# A minibinder against an SCP2 domain-containing protein

The target was an SCP2 domain-containing protein from unclassified Nocardioides.

Target sequence: MSFFANAAEVDCYVGGVLRLAAIDPCLGPQLAEASLNLRLVCSDPPACLTVGLFDPVAVGLSDDPMTVDVELACEADFLDGYFRGRHNLVEALARGEVVARGRVSKVLKLIPVIEQTFPYYRRIIAVKDRAAFTAPGAPS

Starting binder sequence: NLSARDLEIERLARKRRRKHEKELNRLLDLDEADPENGEKIDKFVEVVVLKIGAQIDIIDALQRKRNA

Folding the sequences together gives this model.
């Protein structure tokens, strides 16, 4: 079973960490310096996040087929593992676990900035991890 | 269990991987300095990523052999 239940969860946690980084006084400006549009397309569950790395940084679910500078495609479970610090993006590209189209160099230059978000992701994803632990089979 | 030959193959693969990672960083620095050549630089980046992948495949195969 996939870790994320639906696109809203992907947006909540993966989109959420990027939104938190966007308002961080150190990371936000570094993200905006990239000056590119990025699309994250994942499967299991299907979700499509558009990330505008401009001032202000904007992140959200989108079904708009607008042109982006770079599109990254992967399983949603990869995104969770990546932001937990369990995966290397260059290795994932090399193995085909992530497929990139467009200006790949611009995304690779962002790796050091994105890695600074991993502690924030671990904090916010812990909410989901605790909820799954404390309410097994509880519908409410 | 890894043979002496296996250990030498692993050592060389790790050395080549580090060499290609340095080359990747150099290409990314070139893209930042001269964005007019971005499409050409992306083609070289793709090649270097594939070279890194080839070394990772070797290292992974040897690690599986060690753990079997």
């Amino acid at each position: 079973m996939s870790f994320f239940a639906n696109a809203a969860e992907v947006d909540c946690y993966v989109g959420g960490v990027l939104r938190l980084a966007a308002i961080d006084p150190c990371l936000g400006p570094q993200l905006a310096e990239a000056s590119l549009n990025l699309r994250l397309v994942c499967s299991d569950p299907p979700a499509c996040l558009t990330v505008g790395l401009f001032d202000p940084v904007a992140v959200g679910l989108s079904d708009d087929p607008m042109t982006v500078d770079v599109e990254l495609a992967c399983e949603a479970d990869f995104l969770d593992g990546y932001f937990r610090g369990r995966h290397n993006l260059v290795e994932a590209l090399a193995r085909g676990e992530v497929v990139a189209r467009g200006r790949v160099s611009k995304v690779l230059k962002l790796i050091p900035v994105i890695e600074q978000t991993f502690p924030y992701y671990r904090r916010i994803i812990a909410v989901k991890d605790r909820a799954a632990f404390t309410a097994p089979g509880a519908p409410s | 269990n890894l043979s002496a030959r296996d250990l030498e193959i692993e050592r060389l693969a790790r050395k080549r991987r580090r060499k290609h990672e340095k080359e990747l960083n150099r290409l990314l620095d070139l893209d930042e300095a001269d964005p007019e050549n971005g499409e050409k630089i992306d083609k070289f980046v793709e090649v270097v990523v594939l070279k890194i992948g080839a070394q990772i495949d070797i290292i992974d195969a040897l690690q599986r052999k060690r753990n079997a």

All structures here were modelled, so every effect on binding is a prediction, not a measurement.

## Helix 1 and the target surface from V90 to K109

The first variant carried L28Y, in helix 1 of the binder, where the leucine had rested against the target's S105, L108 and K109. What the swap produced was weaker predicted binding. The variant could not be placed reliably on the target, so the tyrosine's contacts were unknown, but its ring was probably too bulky for the site.

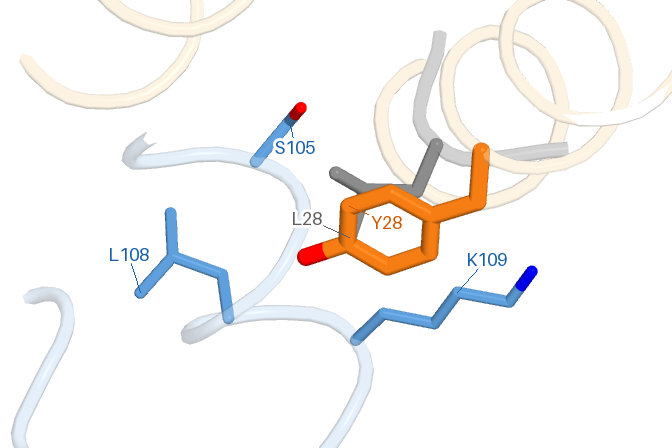
L28Y, with the old side chain in gray, the new one in orange, and the target's S105, L108 and K109 in blue. Throughout, dashed lines are the polar contacts of just the one model drawn; only those that persist from model to model count as bonds in the text.

The next variant paired L24Q with D31Q, both in helix 1. L24 had lain against the target's V90, while D31 had formed a salt bridge with its R103 and touched its S105. The computed outcome was a less stable complex than the starting one. No dependable binding geometry emerged. Either making a hydrophobic contact polar or removing a charge could have been responsible.

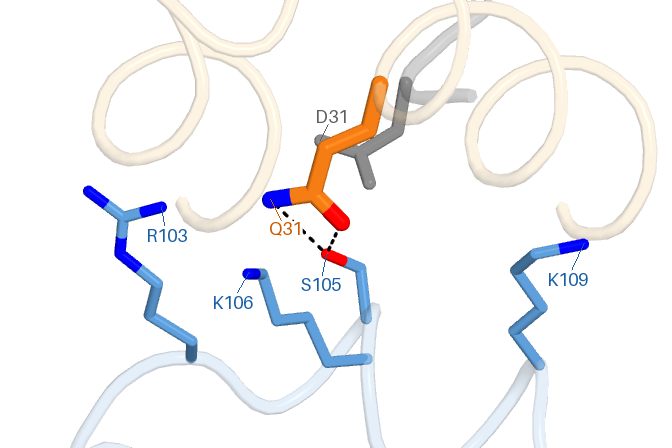
D31Q beside the target's R103, S105, K106 and K109.

L24S changed only the leucine that met the target's V90. Given this swap, the binder was expected to bind worse. Its position on the target was uncertain, but a small, polar serine would plausibly leave V90 without a hydrophobic partner.

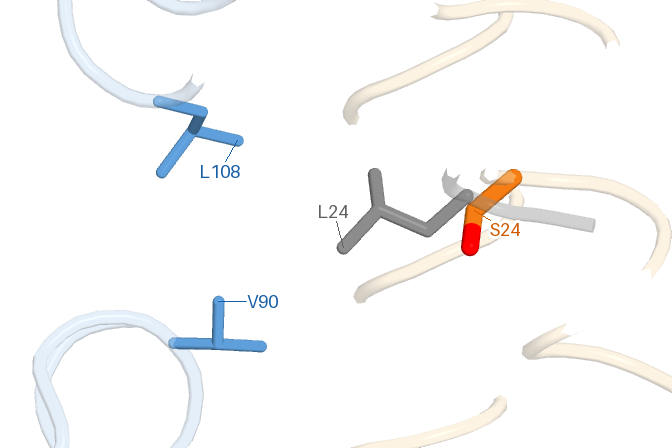
L24S, laid onto the earlier design's pose, with the target's V90 and L108.

L24F put an aromatic ring in place of that same leucine against the target's V90. This produced weaker predicted binding, again without a well-defined complex. Since phenylalanine is also hydrophobic, the site seemed to care about size and shape too. The starting sequence remained the best design so far.

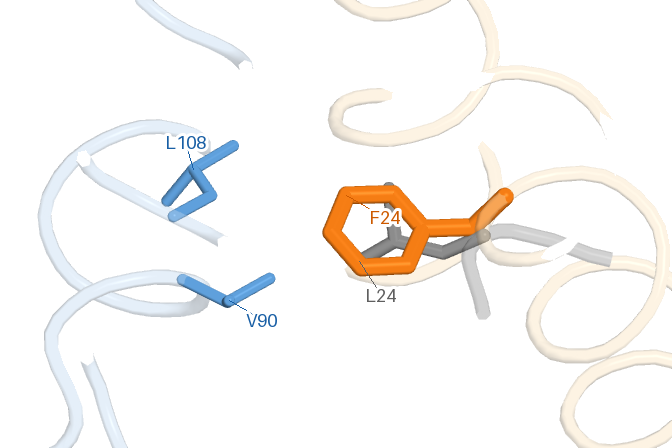
L24F near the target's V90 and L108.

R17K, earlier in helix 1, replaced an arginine that had formed a salt bridge with the target's E91. The modelled outcome was a far more stable complex, and this became the best design so far. The lysine kept the bridge. Elsewhere, the binder's I56 gained contact with the target's R95, its D31 lost contact with the target's S105, and its E21 came near the like-charged E91. A small shift in seating may have helped, but these mixed changes did not explain so large a gain.

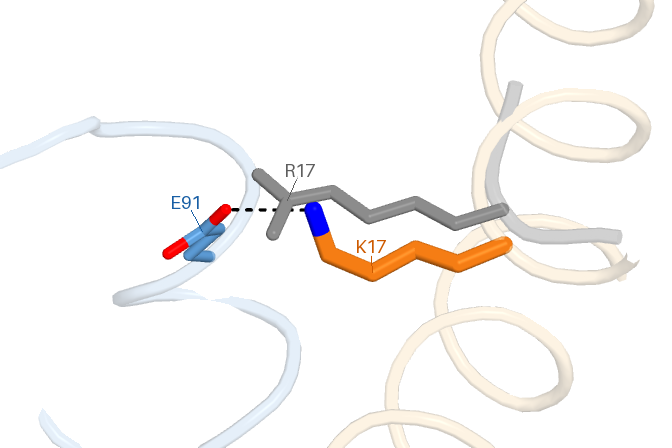
R17K opposite the target's E91.

## Around the target's S105 and L108

V45Y enlarged a helix 2 residue that had only grazed the target's S105 and L108. With it, the binder was predicted to bind worse than the K17 design. The tyrosine reached the target's V104, but the binder's D31 lost its salt bridge to the target's R103. Making room for the ring probably cost more than the new contact returned.

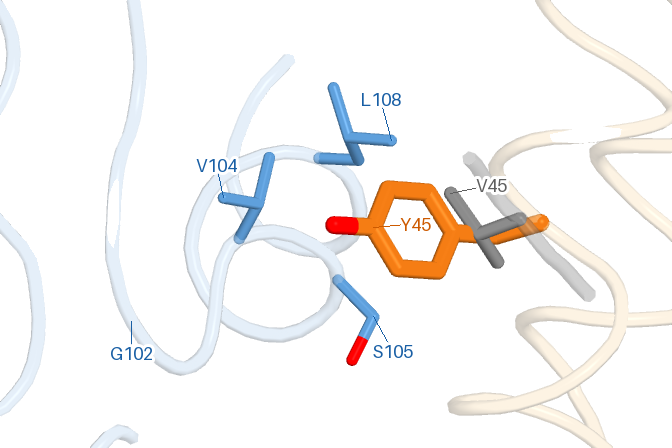
V45Y among the target's G102, V104, S105 and L108.

R26E reversed the charge of a helix 1 residue with no lasting contact with the target. It left predicted binding essentially unaltered and was not kept. The glutamate found no steady partner either, which was presumably why the charge mattered so little.

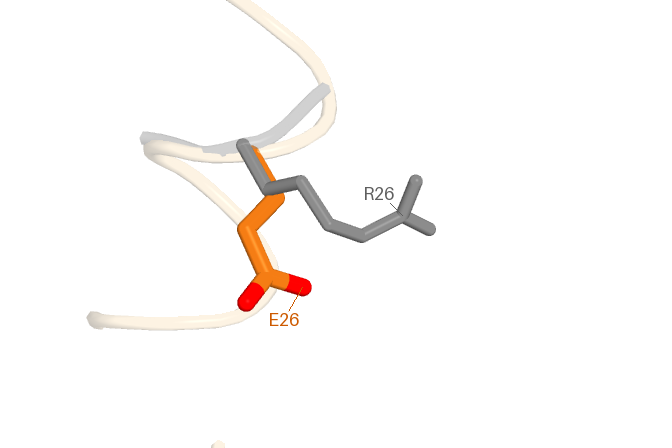
R26E, with no target residue near enough to be drawn.

L28E put an acid where the binder's leucine had met the target's S105, L108 and K109. The computed outcome was a greatly destabilized complex. The glutamate still touched L108 and K109, and the binder's D31 regained contact with S105, but E28 formed no salt bridge with K109. The likely penalty was that of pulling a carboxylate partly out of water against a hydrophobic side chain.

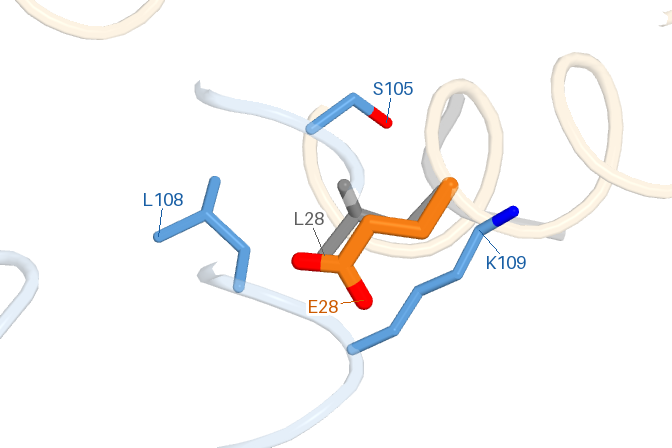
L28E against the target's S105, L108 and K109.

L28V shortened the same leucine, facing the same target residues, while keeping it nonpolar. Given valine, the binder was expected to bind better, and the swap joined K17 in the best design so far. V28 touched the target's L108 and K109 but not S105. The binder's D31 picked up S105 and a salt bridge to the target's K106, and its V45 settled against the target's V104. In this setting, a smaller side chain may have let its neighbours draw closer.

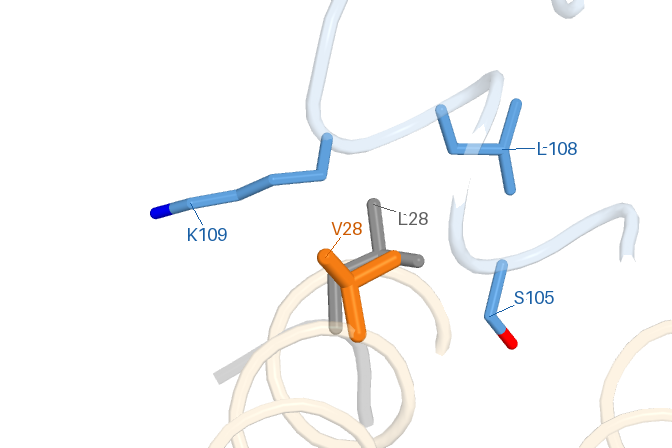
L28V against the target's S105, L108 and K109.

L24F was then tried in the V28 design, where the binder's L24 lay against both V90 and L108 of the target. It produced far weaker predicted binding, with no trustworthy placement of the binder. Trimming the nearby position 28 had apparently made no room for a ring here.

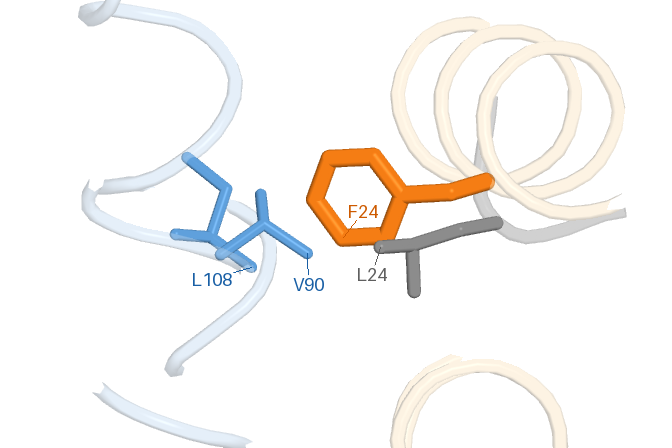
L24F with the target's V90 and L108.

I41V removed a methyl group from a helix 2 residue that just brushed the target's S105. The modelled outcome was a less stable complex, so the isoleucine stayed. Valine brushed S105 in much the same way, and the contacts offered no explanation for the loss.

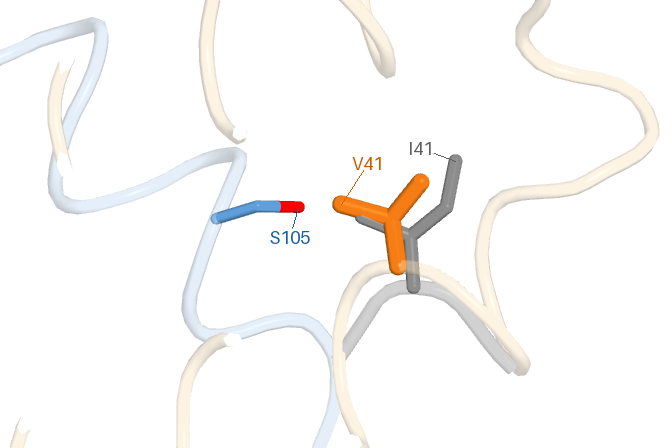
I41V near the target's S105.

## The charged patches at the target's E91, R95 and R103

I56A cut back a helix 2 side chain that had leaned on the target's E91 and R95. With alanine there, the binder was predicted to bind better, making this the best design so far. A56 still touched E91. The binder's V49 and I52 gained contact with the target's V90, and its L50 took over from I52 on the target's A94. The binder's K17 stopped packing against E91, while its E21 was no longer close to that like charge. Removing bulk beside charged residues probably let helix 2 sit better on the neighbouring hydrophobic surface.

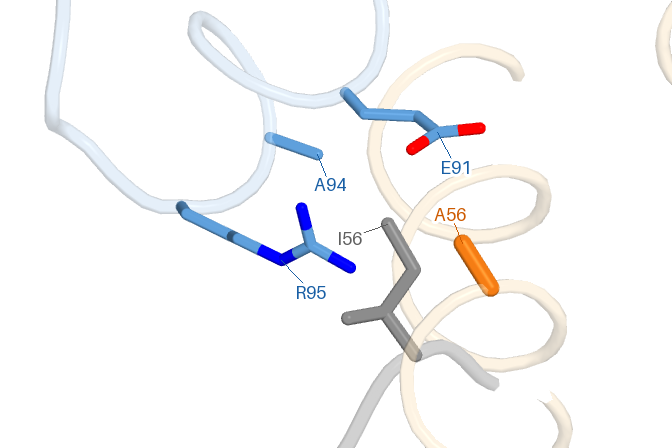
I56A beside the target's E91, A94 and R95.

K17R and D31A came together in helix 1. K17 had formed a salt bridge with the target's E91, and D31 had bridged to its R103 and K106 while touching its S105. The pair produced tighter predicted binding, and both swaps were carried forward. R17 kept the bridge and also packed against E91, whereas A31 only skimmed R103 and S105. The binder's V28 now reached S105, and its D29 paired with the target's K109. Its D42 lost packing against R103 but gained a hydrogen bond to the target's backbone at V104.

Neither swap could be credited alone, particularly as lysine had earlier been much preferred at position 17. The salt bridges of D31 did appear dispensable in this setting.

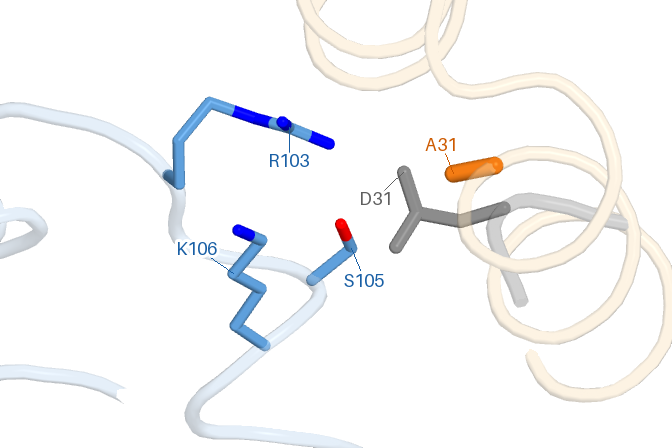
D31A near the target's R103, S105 and K106.

D42W replaced a well-connected aspartate in helix 2. It had formed a salt bridge with the target's R103, hydrogen-bonded to its S105 and the backbone of its V104, and nestled against both of the latter residues. The computed outcome was a severely destabilized complex, and no reliable binding arrangement was found. Tryptophan could not reproduce the carboxylate's interactions and was probably too large as well.

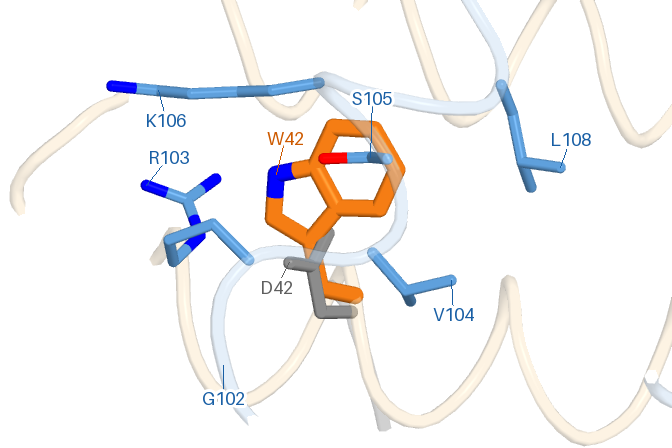
D42W, laid onto the earlier design's pose, with the target's G102 through K106 and L108.

D42S was combined with D60E, farther along helix 2. D42 had held the target's R103 to S105 stretch, and D60 had formed a salt bridge with the target's R95 while lying near its like-charged E91. Given both swaps, the binder was expected to bind far worse, and its placement was again unresolved. Loss of the D42 carboxylate seemed the likelier cause, since D60E preserved the charge, but the variant did not separate the two.

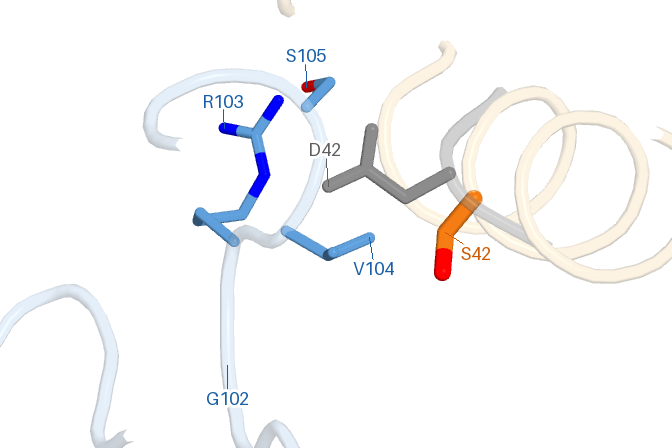
D42S, laid onto the earlier design's pose, with the target's G102, R103, V104 and S105.

## The target's R103 to K109 segment

E39Q neutralized a helix 2 glutamate that had made only glancing contact with the target's R103. It produced about the same predicted binding and was not kept. The glutamine's contact was just as marginal, suggesting that an acid merely near R103 contributed little.

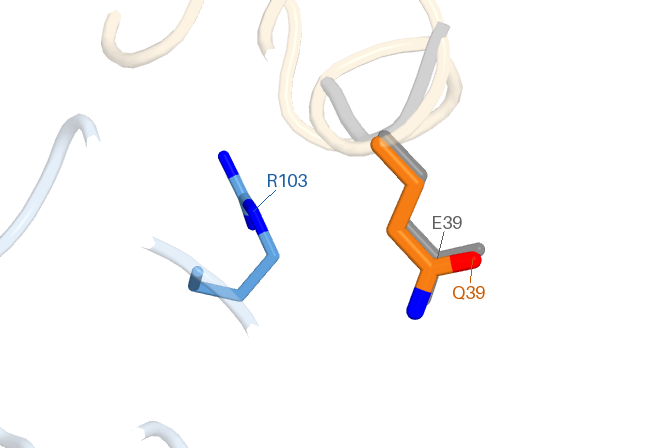
E39Q near the target's R103.

V28L restored the binder's leucine where valine was now touching the target's S105, L108 and K109. The modelled outcome was a complex of essentially unchanged stability, so valine stayed. Leucine touched the same residues. Valine's earlier advantage therefore seemed to depend on its surroundings, which had since changed at binder positions 17, 31 and 56.

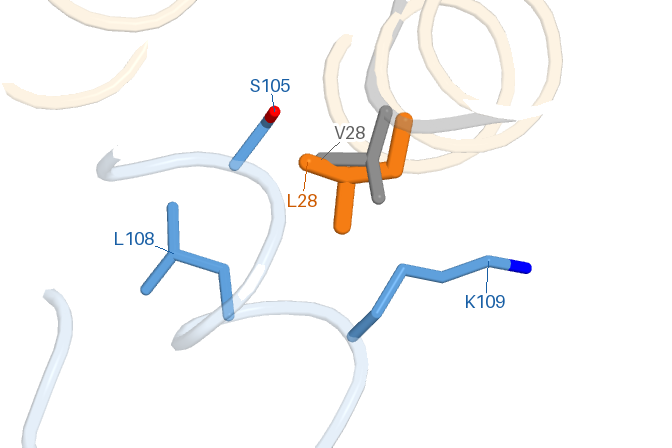
V28L against the target's S105, L108 and K109.

## The interface as a whole

The best design overall was: NLSARDLEIERLARKRRRKHEKELNRLVDLAEADPENGEKIDKFVEVVVLKIGAQADIIDALQRKRNA

It differed from the start by L28V, D31A and I56A, position 17 having returned to arginine. It was predicted to bind far better than the starting design, with a well-defined interface.

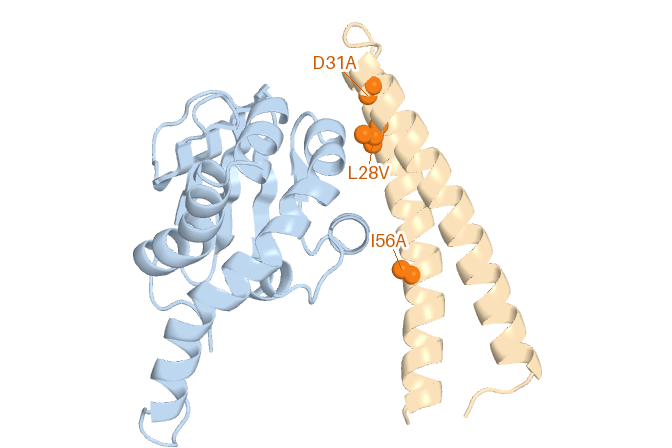
The whole final complex, with the target in pale blue, the binder in pale orange and the side chains that differ from the start as orange spheres.

The predictions favored a centre of modestly sized aliphatic side chains. The binder's L24, V49, L50 and I52 covered the target's V90, L93 and A94, and leucine outranked every replacement tried at position 24. Binder position 28, facing the target's S105, L108 and K109, suited valine or, in the final setting, leucine. At binder position 56, beside the target's E91, alanine was preferred to isoleucine.

Around that centre, the predictions favored aspartate at binder position 42 to hold the target's R103, V104 and S105, with the backbone of the binder's G38 also hydrogen-bonding to R103. Complementary charges lined the rim, though most were not tested individually: a basic residue at 17 for the target's E91, D57 and D60 for its R95, and D29 and E32 for its K109. What the predictions disfavored was an aromatic ring at binder positions 24, 28, 42 or 45, a small polar residue at 24, an acid at 28, and shortening I41 to valine.